# Designing a minibinder against an S24/S26 family peptidase

The target was an S24/S26 family peptidase from Coprococcus catus.

Target sequence: MKTISAGTYLPILQALILDGKTVCLNISGSSMAPFLIHQRDSVRLQRPEHPPISGDIVLYQRENGQFILHRICRIKNGFYYMAGDNQTVLEGPVPPKQIFAVVTAVCRKGQWFKAEDPRWQFFAIFWRRMLHLRPIFLFIYTKLSKY

Starting binder sequence: EEMSKEEVLEFLREASREIERAFPDNIKDIIFMFSEKNGRLVLAVEVETDDREIQREAGEIFARFKRRYLSR

Modelled complex:
């Protein structure tokens, strides 16, 4: 029985998205915590129909070939500046051509929702602007977490 | 034995085309599901449709292509 290596799926996913297909991906890593949690949550990805805006979570490819799923925190002079929700330092300038997918829905604790949900809007509007305050809120979050 | 990127794409594209041919006016979207188990990629398909029978039938089509490609 043939198998597919986990290390080769991101280029496959990219090719499908560029073909206009919708892809669902399980979250791996902690950089999008607390909004999206490693191996608990999933995202639905599509090719952007419009230029992504501040607050969107996007999949982009760095110059070195790495695939990154982070939130757009700022757009300036046509360039994008991103951070994972668990991070406090912006990455940028990122040219628009490096962004090939946008998150159109998230599954948190088994429940799917889209941009109109208040949980989404809190992170898209307020959390993305709170880079310097994130350590305080993340510390409080970890103390209030039941694990 | 591992499938190449091209083999996986061929499989997914063929399965997608067959599902679209089987239900040309009843499917809003085909969603490719990527997950990992024990270091291995697990592929599935979810079909966005109002008809539960079509969801089941599309899943059977995908499973048939998956078995064909994984048994090569």
């Amino acid at each position: 029985m043939k198998t597919i290596s986990a290390g080769t799926y991101l280029p496959i996913l990219q090719a499908l998205i560029l073909d206009g297909k919708t892809v669902c991906l399980n979250i791996s890593g902690s950089s999008m915590a607390p909004f999206l949690i490693h191996q608990r949550d999933s995202v639905r990805l599509q090719r952007p129909e419009h230029p992504p805006i501040s607050g969107d979570i996007v999949l982009y490819q760095r110059e070195n070939g790495q695939f990154i799923l982070h939130r757009i925190c700022r757009i300036k002079n046509g360039f994008y500046y991103m951070a994972g929700d668990n991070q406090t330092v912006l990455e940028g300038p990122v040219p628009p051509k490096q962004i090939f997918a946008v998150v159109t829905a998230v599954c948190r604790k088994g429940q799917w929702f889209k941009a109109e949900d208040p949980r989404w809007q809190f992170f898209a509007i307020f959390w993305r602007r709170m880079l310097h305050l994130r350590p305080i809120f993340l510390f409080i979050y970890t103390k209030l977490s039941k694990y | 034995e591992e499938m190449s990127k091209e083999e996986v794409l061929e499989f997914l594209r063929e399965a997608s085309r067959e599902i679209e041919r089987a239900f040309p006016d009843n499917i809003k979207d085909i969603i490719f599901m990527f997950s990992e188990k024990n270091g291995r990629l697990v592929l599935a398909v979810e079909v966005e449709t109002d008809d539960r029978e079509i969801q089941r039938e599309a899943g059977e089509i995908f499973a048939r292509f998956k078995r064909r490609y994984l048994s090569r």

All structures and effects on binding described here were computed, and none was tested at the bench.

## The helices and the edge strand

We began with S16H and G59K. The binder's Ser16, in its first helix, only grazed target Lys21, while Gly59, in the second, had no lasting contact. Once these swaps were made, the predicted interaction strengthened, giving a new running best. His16 rested against target Lys21, although binder Glu20 lost its salt bridge to that lysine, and Lys59 found no partner. The ring may have offered more surface, but a lysine could also have steadied the second helix.

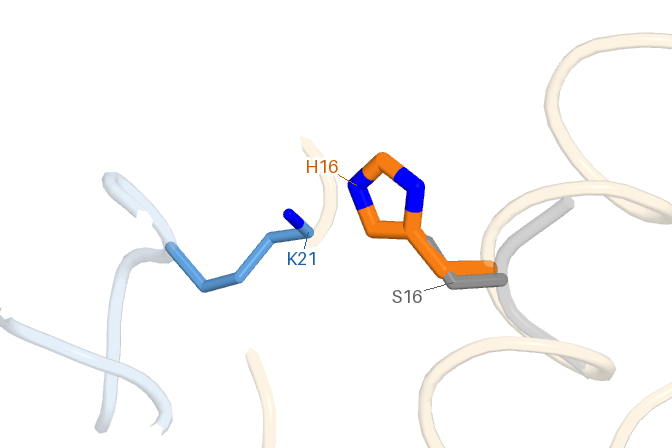
S16H beside target Lys21, with the old side chain gray, the new one orange and the target blue. Each close-up shows one of several predicted models, with close polar atoms joined by dashes; some don't hold up in repeat predictions, and the text doesn't count them.

Next came E2I and I31M. Binder Glu2, in the N-terminal loop, brushed target Thr3 and Ser5, and Ile31, on the first strand, lay against target Thr22 and Arg44. Predicted affinity was preserved, and the running best stood. Ile2 remained peripheral, while Met31 added target Cys24 to no apparent benefit.

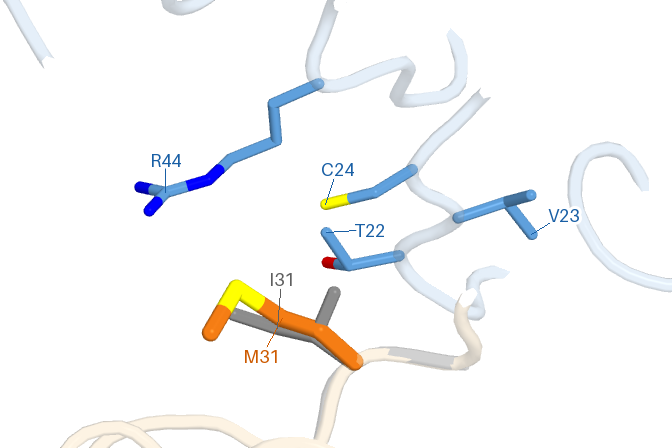
I31M with target Thr22, Val23, Cys24 and Arg44.

Then we had E36P and L70M. Glu36, on the binder's first strand, had no stable partner, and Leu70, in the second helix, met target Lys2 through packing and a backbone hydrogen bond. The pair made the binder more potent in the model and was kept. Pro36 packed against target Tyr9 and made a backbone hydrogen bond to Gln39; Met70 kept its bond and shifted onto target Ile4. Either new hydrophobic contact could have helped.

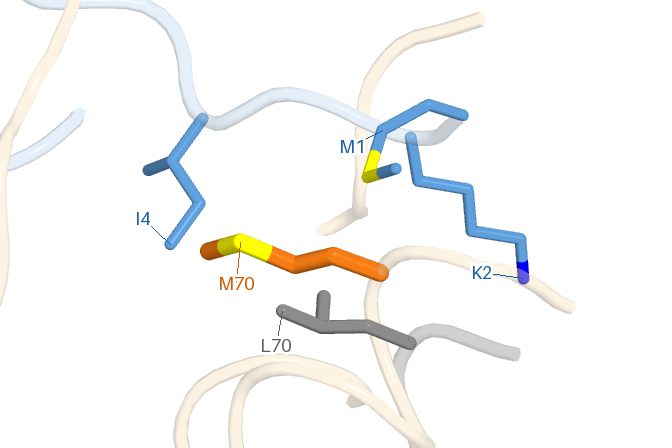
L70M with target Met1, Lys2 and Ile4.

The following round combined M3Q and R40M. Binder Met3 covered target Lys2 and Ile4 and paired its backbone with Thr3, whereas Arg40, on the second strand, only skimmed that region. Introducing these swaps lowered predicted affinity, so they were dropped. Met40 reached target Thr3, but Gln3 let go, and binder Glu1 lost its backbone bond. A polar amide probably could not anchor the loop as methionine had.

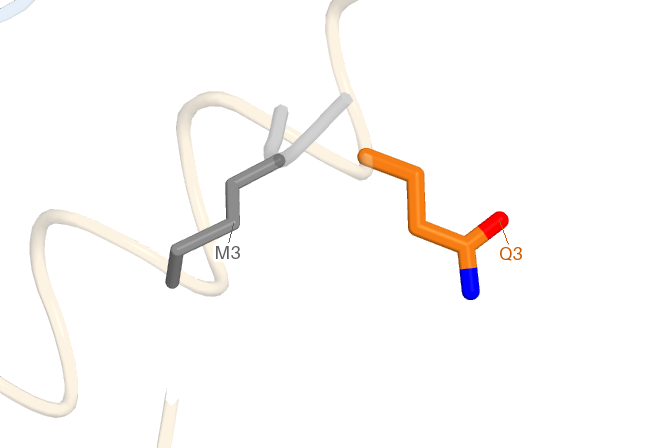
M3Q, with the old binder laid onto the new pose and no target residue near enough to draw.

Back on the edge strand came I31R and F34E. Binder Ile31 lay over target residues 22 to 24 and Arg44. Phe34 sat among the target's Tyr9, Ile12, Leu13, Leu16, Val23 and Leu25, its backbone bonded to Cys24 and Asn26. One would expect this variant to bind far more weakly, and it was discarded. Glu34 kept only Tyr9 and Leu25 from that hydrophobic pocket, and Arg31 put its positive charge near target Arg44. Both the misplaced carboxylate and the repulsion were plausible costs.

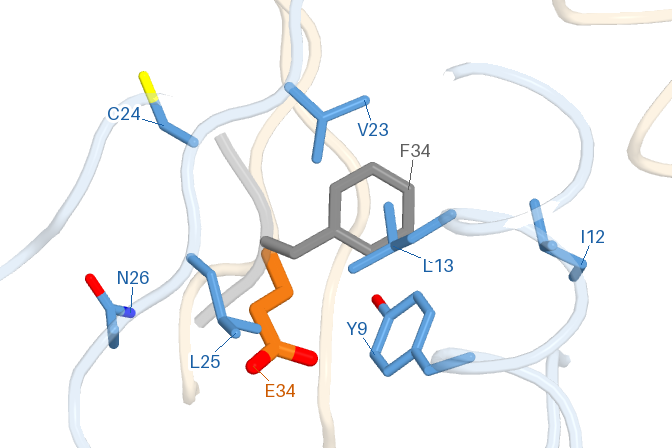
F34E among target Tyr9, Ile12, Leu13, Val23 and Leu25.

## The N-terminal loop and the strand's packing

We then tried E1D and E48S. Binder Glu1 held target Thr3 through its backbone, and Glu48, on the second strand, had no persistent contact. The predicted interaction was preserved, leaving the running best in place. Asp1 made the same bond and Ser48 made none, so neither side chain seemed to matter much.

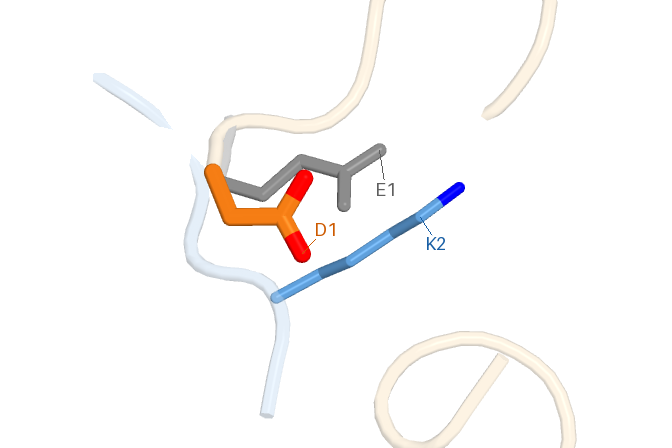
E1D near target Lys2.

M3L and F32Y followed. Binder Met3 still anchored the loop on target Lys2 and Ile4, and Phe32 shared a backbone bond with target Cys24. Here predicted affinity fell steeply, and the pair was rejected. Leu3 kept methionine's contacts, and Tyr32 even gained target Leu16, Lys21 and Thr22. A few contacts disappeared elsewhere, including binder Leu9 on target Ile12, but nothing clearly explained so large a drop.

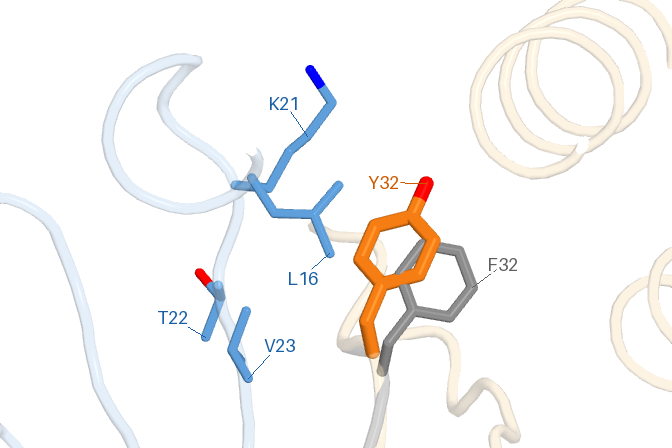
F32Y with target Leu16, Lys21, Thr22 and Val23.

Next were E1N and E2H, replacing the binder's two opening glutamates, one backbone-bonded to target Thr3 and the other hardly engaged. The pair was predicted to make the binder more potent and became the running best. Asn1 kept the backbone bond, while His2 hydrogen-bonded to target Thr3 and leaned on Ser5. Histidine's ring may have secured the loop, though removing two negative charges could also have contributed.

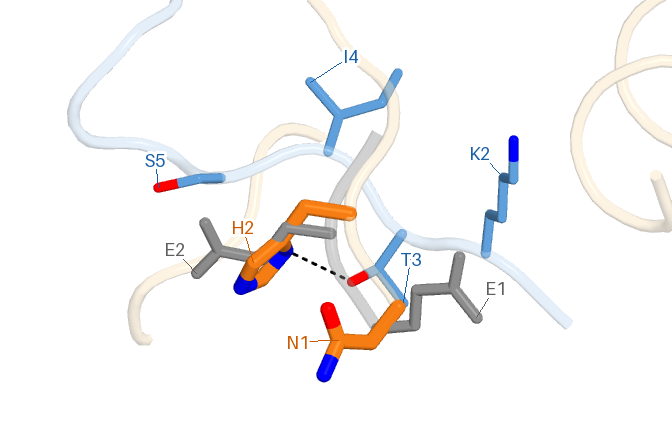
E1N and E2H along target Lys2, Thr3, Ile4 and Ser5.

## The first helix and its neighbors

We moved to K5R and F32E. Lys5, in the binder's first helix, rested on target Pro11 and Ile12; Phe32 now touched target Lys21 and paired with Thr22 and Cys24. Introducing these swaps lowered predicted affinity, and neither was kept. Arg5 reproduced lysine's contacts, but Glu32 lay against target Leu16, and the strand lost its hydrogen bonds to target Asn26. A charge beside that leucine was probably unwelcome.

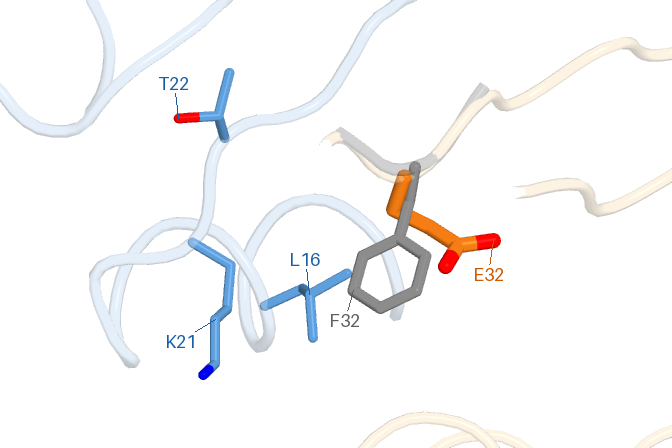
F32E with target Leu16, Lys21 and Thr22.

Then came R13Q and M70T. Binder Arg13 formed a salt bridge with target Asp19, while Met70 contacted target Met1 and Ile4 and bonded to the Lys2 backbone. One would expect this variant to bind more weakly, so the running best stood. Gln13 scarcely reached Asp19, and Thr70 retained only Met1. Both shorter side chains gave up interactions, and either could have been responsible.

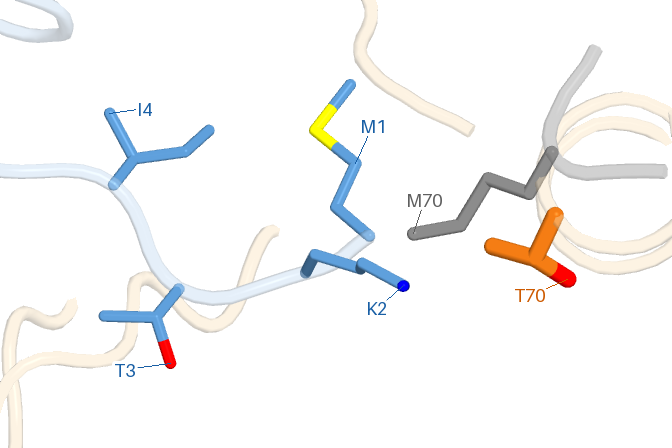
M70T beside target Met1, Lys2, Thr3 and Ile4.

R13Y and F32L revisited the binder's salt bridge to target Asp19 and its ring on target Lys21. Once these swaps were made, the predicted interaction strengthened, and both were carried forward. Tyr13 hydrogen-bonded to Asp19 while packing against it, Leu16 and Lys21 on the target. Leu32 kept the strand pairing and settled on target Leu16. Together they seemed to suit a patch where a hydrophobic side chain borders charged ones.

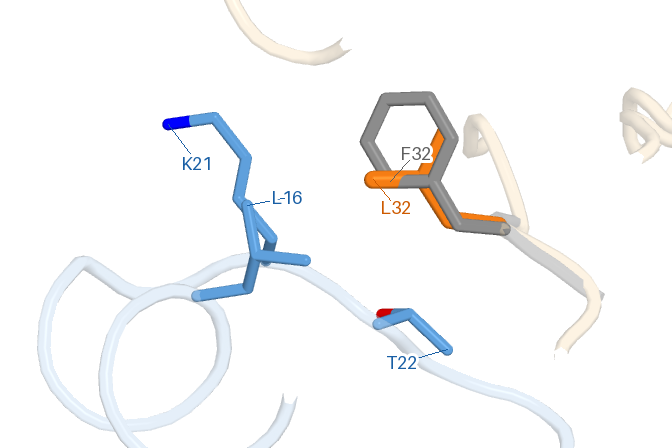
F32L with target Leu16, Lys21 and Thr22.

## The turn and the paired strands

The next round paired Y13R with G39L. Binder Tyr13 covered that mixed patch, and Gly39, in the turn between strands, made a backbone bond to target Ala6. Predicted affinity plunged, and the swaps were dropped. The model could not place the binder reliably. Arginine had been tolerated at 13 before, so suspicion fell on losing glycine, which can adopt turn angles that leucine resists.

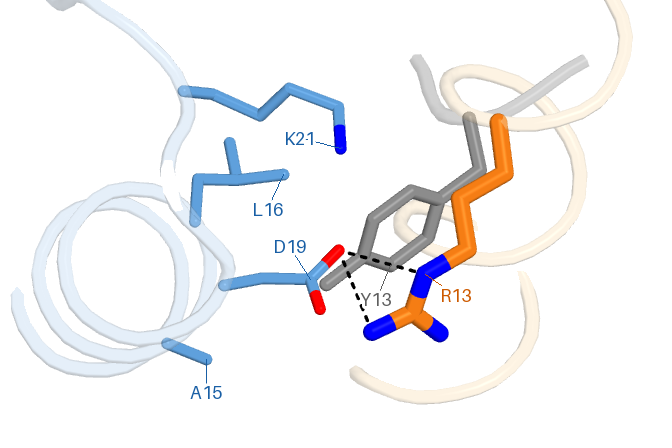
Y13R near target Ala15, Leu16, Asp19 and Lys21.

I30Q and S35G both altered the binder's edge strand, where Ile30 grazed target Thr22 and Ser35 hydrogen-bonded to target Asn26. They rendered the binder far less potent in the model and were rejected. Gln30 stayed marginal, Gly35 lost the hydrogen bond, and binder Phe34 slipped off target Leu16. Glycine may have loosened the strand, or Ile30 may have been supporting the binder's own fold.

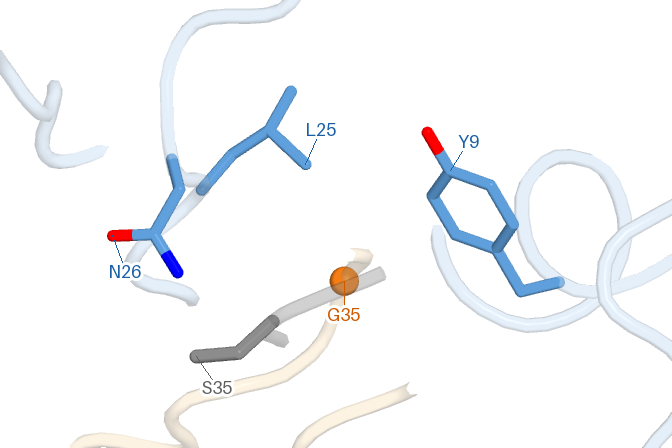
S35G near target Tyr9, Leu25 and Asn26.

We then tried L32K and R40Y. Binder Leu32 packed against target Leu16 and paired with Thr22 and Cys24, while Arg40 now lay on target Thr3. Introducing these swaps sharply lowered predicted affinity, so the running best stayed. Tyr40 kept Thr3, but the pose moved, and binder Ile31 took over the contacts that Lys32 abandoned. The strand had apparently slid out of register, perhaps to avoid burying the lysine.

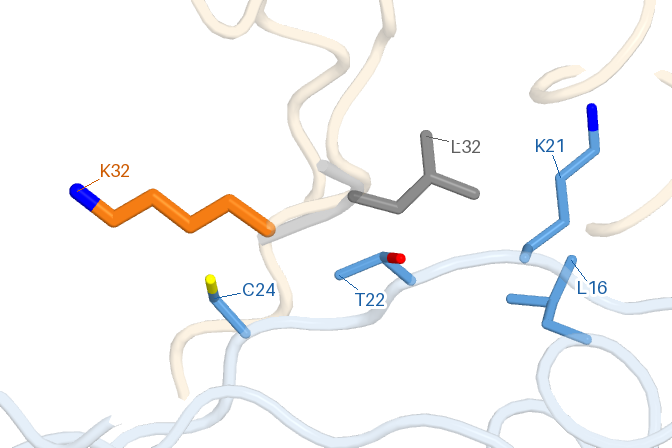
L32K with target Leu16, Lys21, Thr22 and Cys24.

Next came I31V and R40I, where binder Ile31 touched target Thr22 and Cys24, and Arg40 touched target Thr3. One would expect this variant to bind about as tightly, and the running best was unchanged. Both replacements kept those contacts, suggesting that neither position needed its extra length.

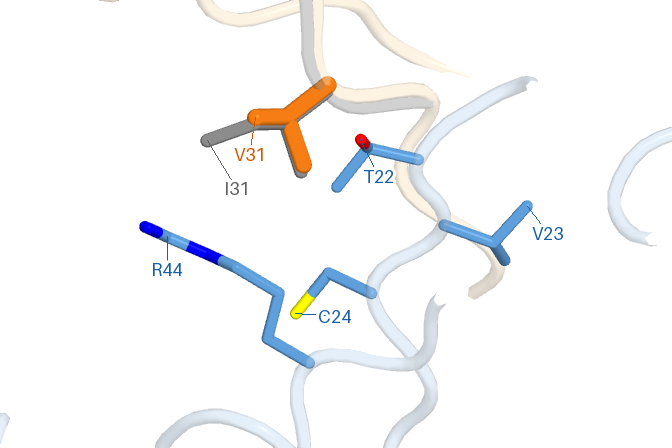
I31V with target Thr22, Val23, Cys24 and Arg44.

## The hydrophobic pocket

Y13M and F34E replaced the binder's tyrosine on target Asp19 and its phenylalanine in the pocket. With both made, the predicted interaction was severely undermined, and they were discarded. No trustworthy pose emerged. Charge in the pocket was again a likely cause, though methionine also lacked tyrosine's hydroxyl.

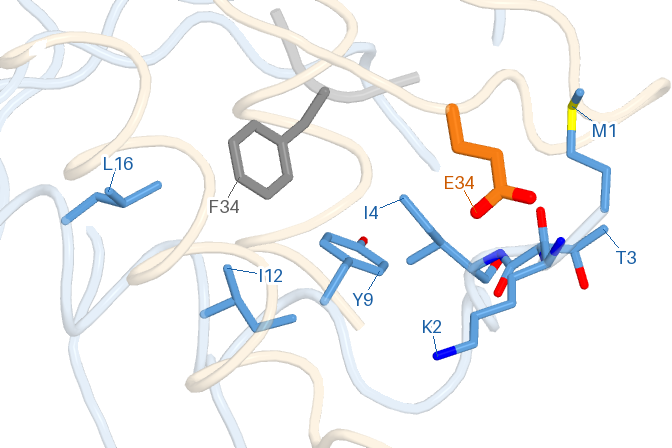
F34E, with the variant laid onto the earlier design's pose, near target Ile4, Tyr9, Ile12 and Leu16.

I30N and F34W changed the binder's light touch on target Thr22 and the same pocket-filling ring. Predicted affinity dropped steeply, and the running best stood. The binder's placement was uncertain; tryptophan may have been too bulky, or asparagine may have unsettled the strand.

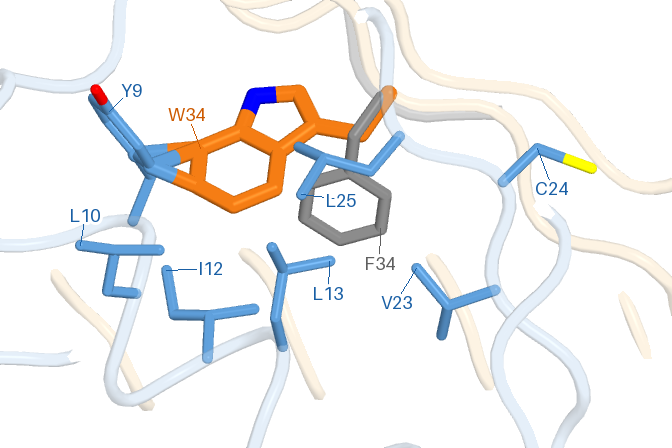
F34W among target Tyr9, Leu10, Ile12, Leu13, Val23 and Leu25.

I30Y and F34L replaced those same binder residues, Ile30 by target Thr22 and Phe34 in the pocket. They made the binder far less potent in the model and were dropped. Again there was no dependable pose. Leucine may have underfilled the pocket, but the swap at 30 prevented a clean verdict.

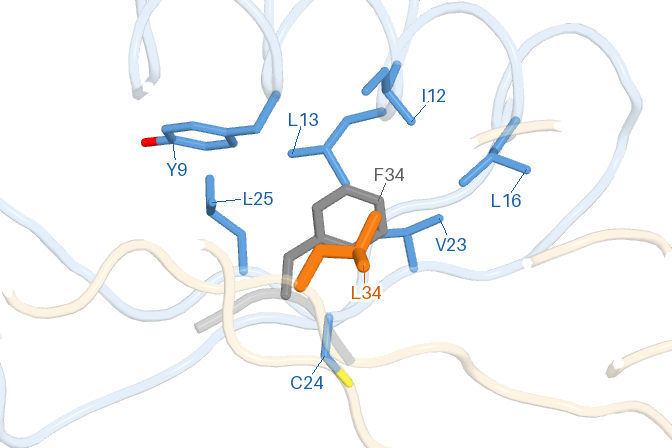
F34L among target Tyr9, Ile12, Leu13, Leu16, Val23 and Leu25.

## What this target wants

The overall best carried E1N, E2H, R13Y, S16H, F32L, E36P, G59K and L70M. It was predicted to bind far better than the start, with a confidently modeled interface.

Final binder sequence: NHMSKEEVLEFLYEAHREIERAFPDNIKDIILMFSPKNGRLVLAVEVETDDREIQREAKEIFARFKRRYMSR

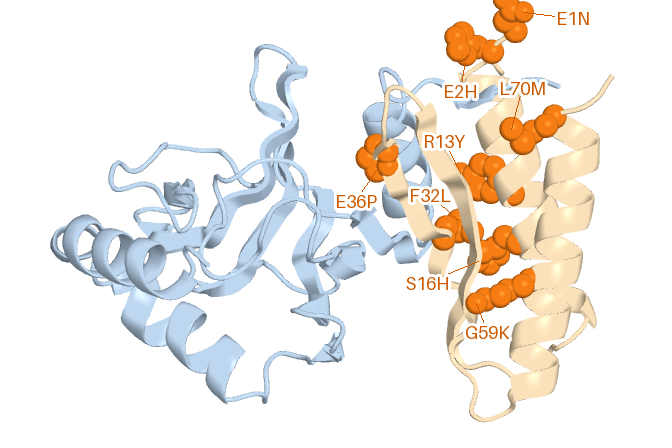
The final complex, with the target pale blue, the binder pale orange and side chains differing from the start as orange spheres.

Every round changed two residues, so single positions were judged by inference. The predictions favored an edge strand paired with target Thr22, Cys24 and Asn26, carrying phenylalanine at binder position 34, leucine at 32, a modest hydrophobic residue at 31, serine at 35 and proline at 36. On the first helix, they favored tyrosine at 13 and histidine at 16 over the target's Asp19 and Lys21 patch. Around the target's N-terminal strand, they favored histidine at 2, methionine at 3 and 70, and glycine at 39. Binder Val8, Leu9, Leu12, Leu41 and Leu43 supplied hydrophobic packing but were never varied, while positions 1, 40 and 48 appeared forgiving.

The models argued against charge at binder positions 32 and 34, a positive residue facing target Arg44, and glycine at 35. Every variant that replaced Ile30 or Phe34 was predicted to bind far worse, so both were best left alone.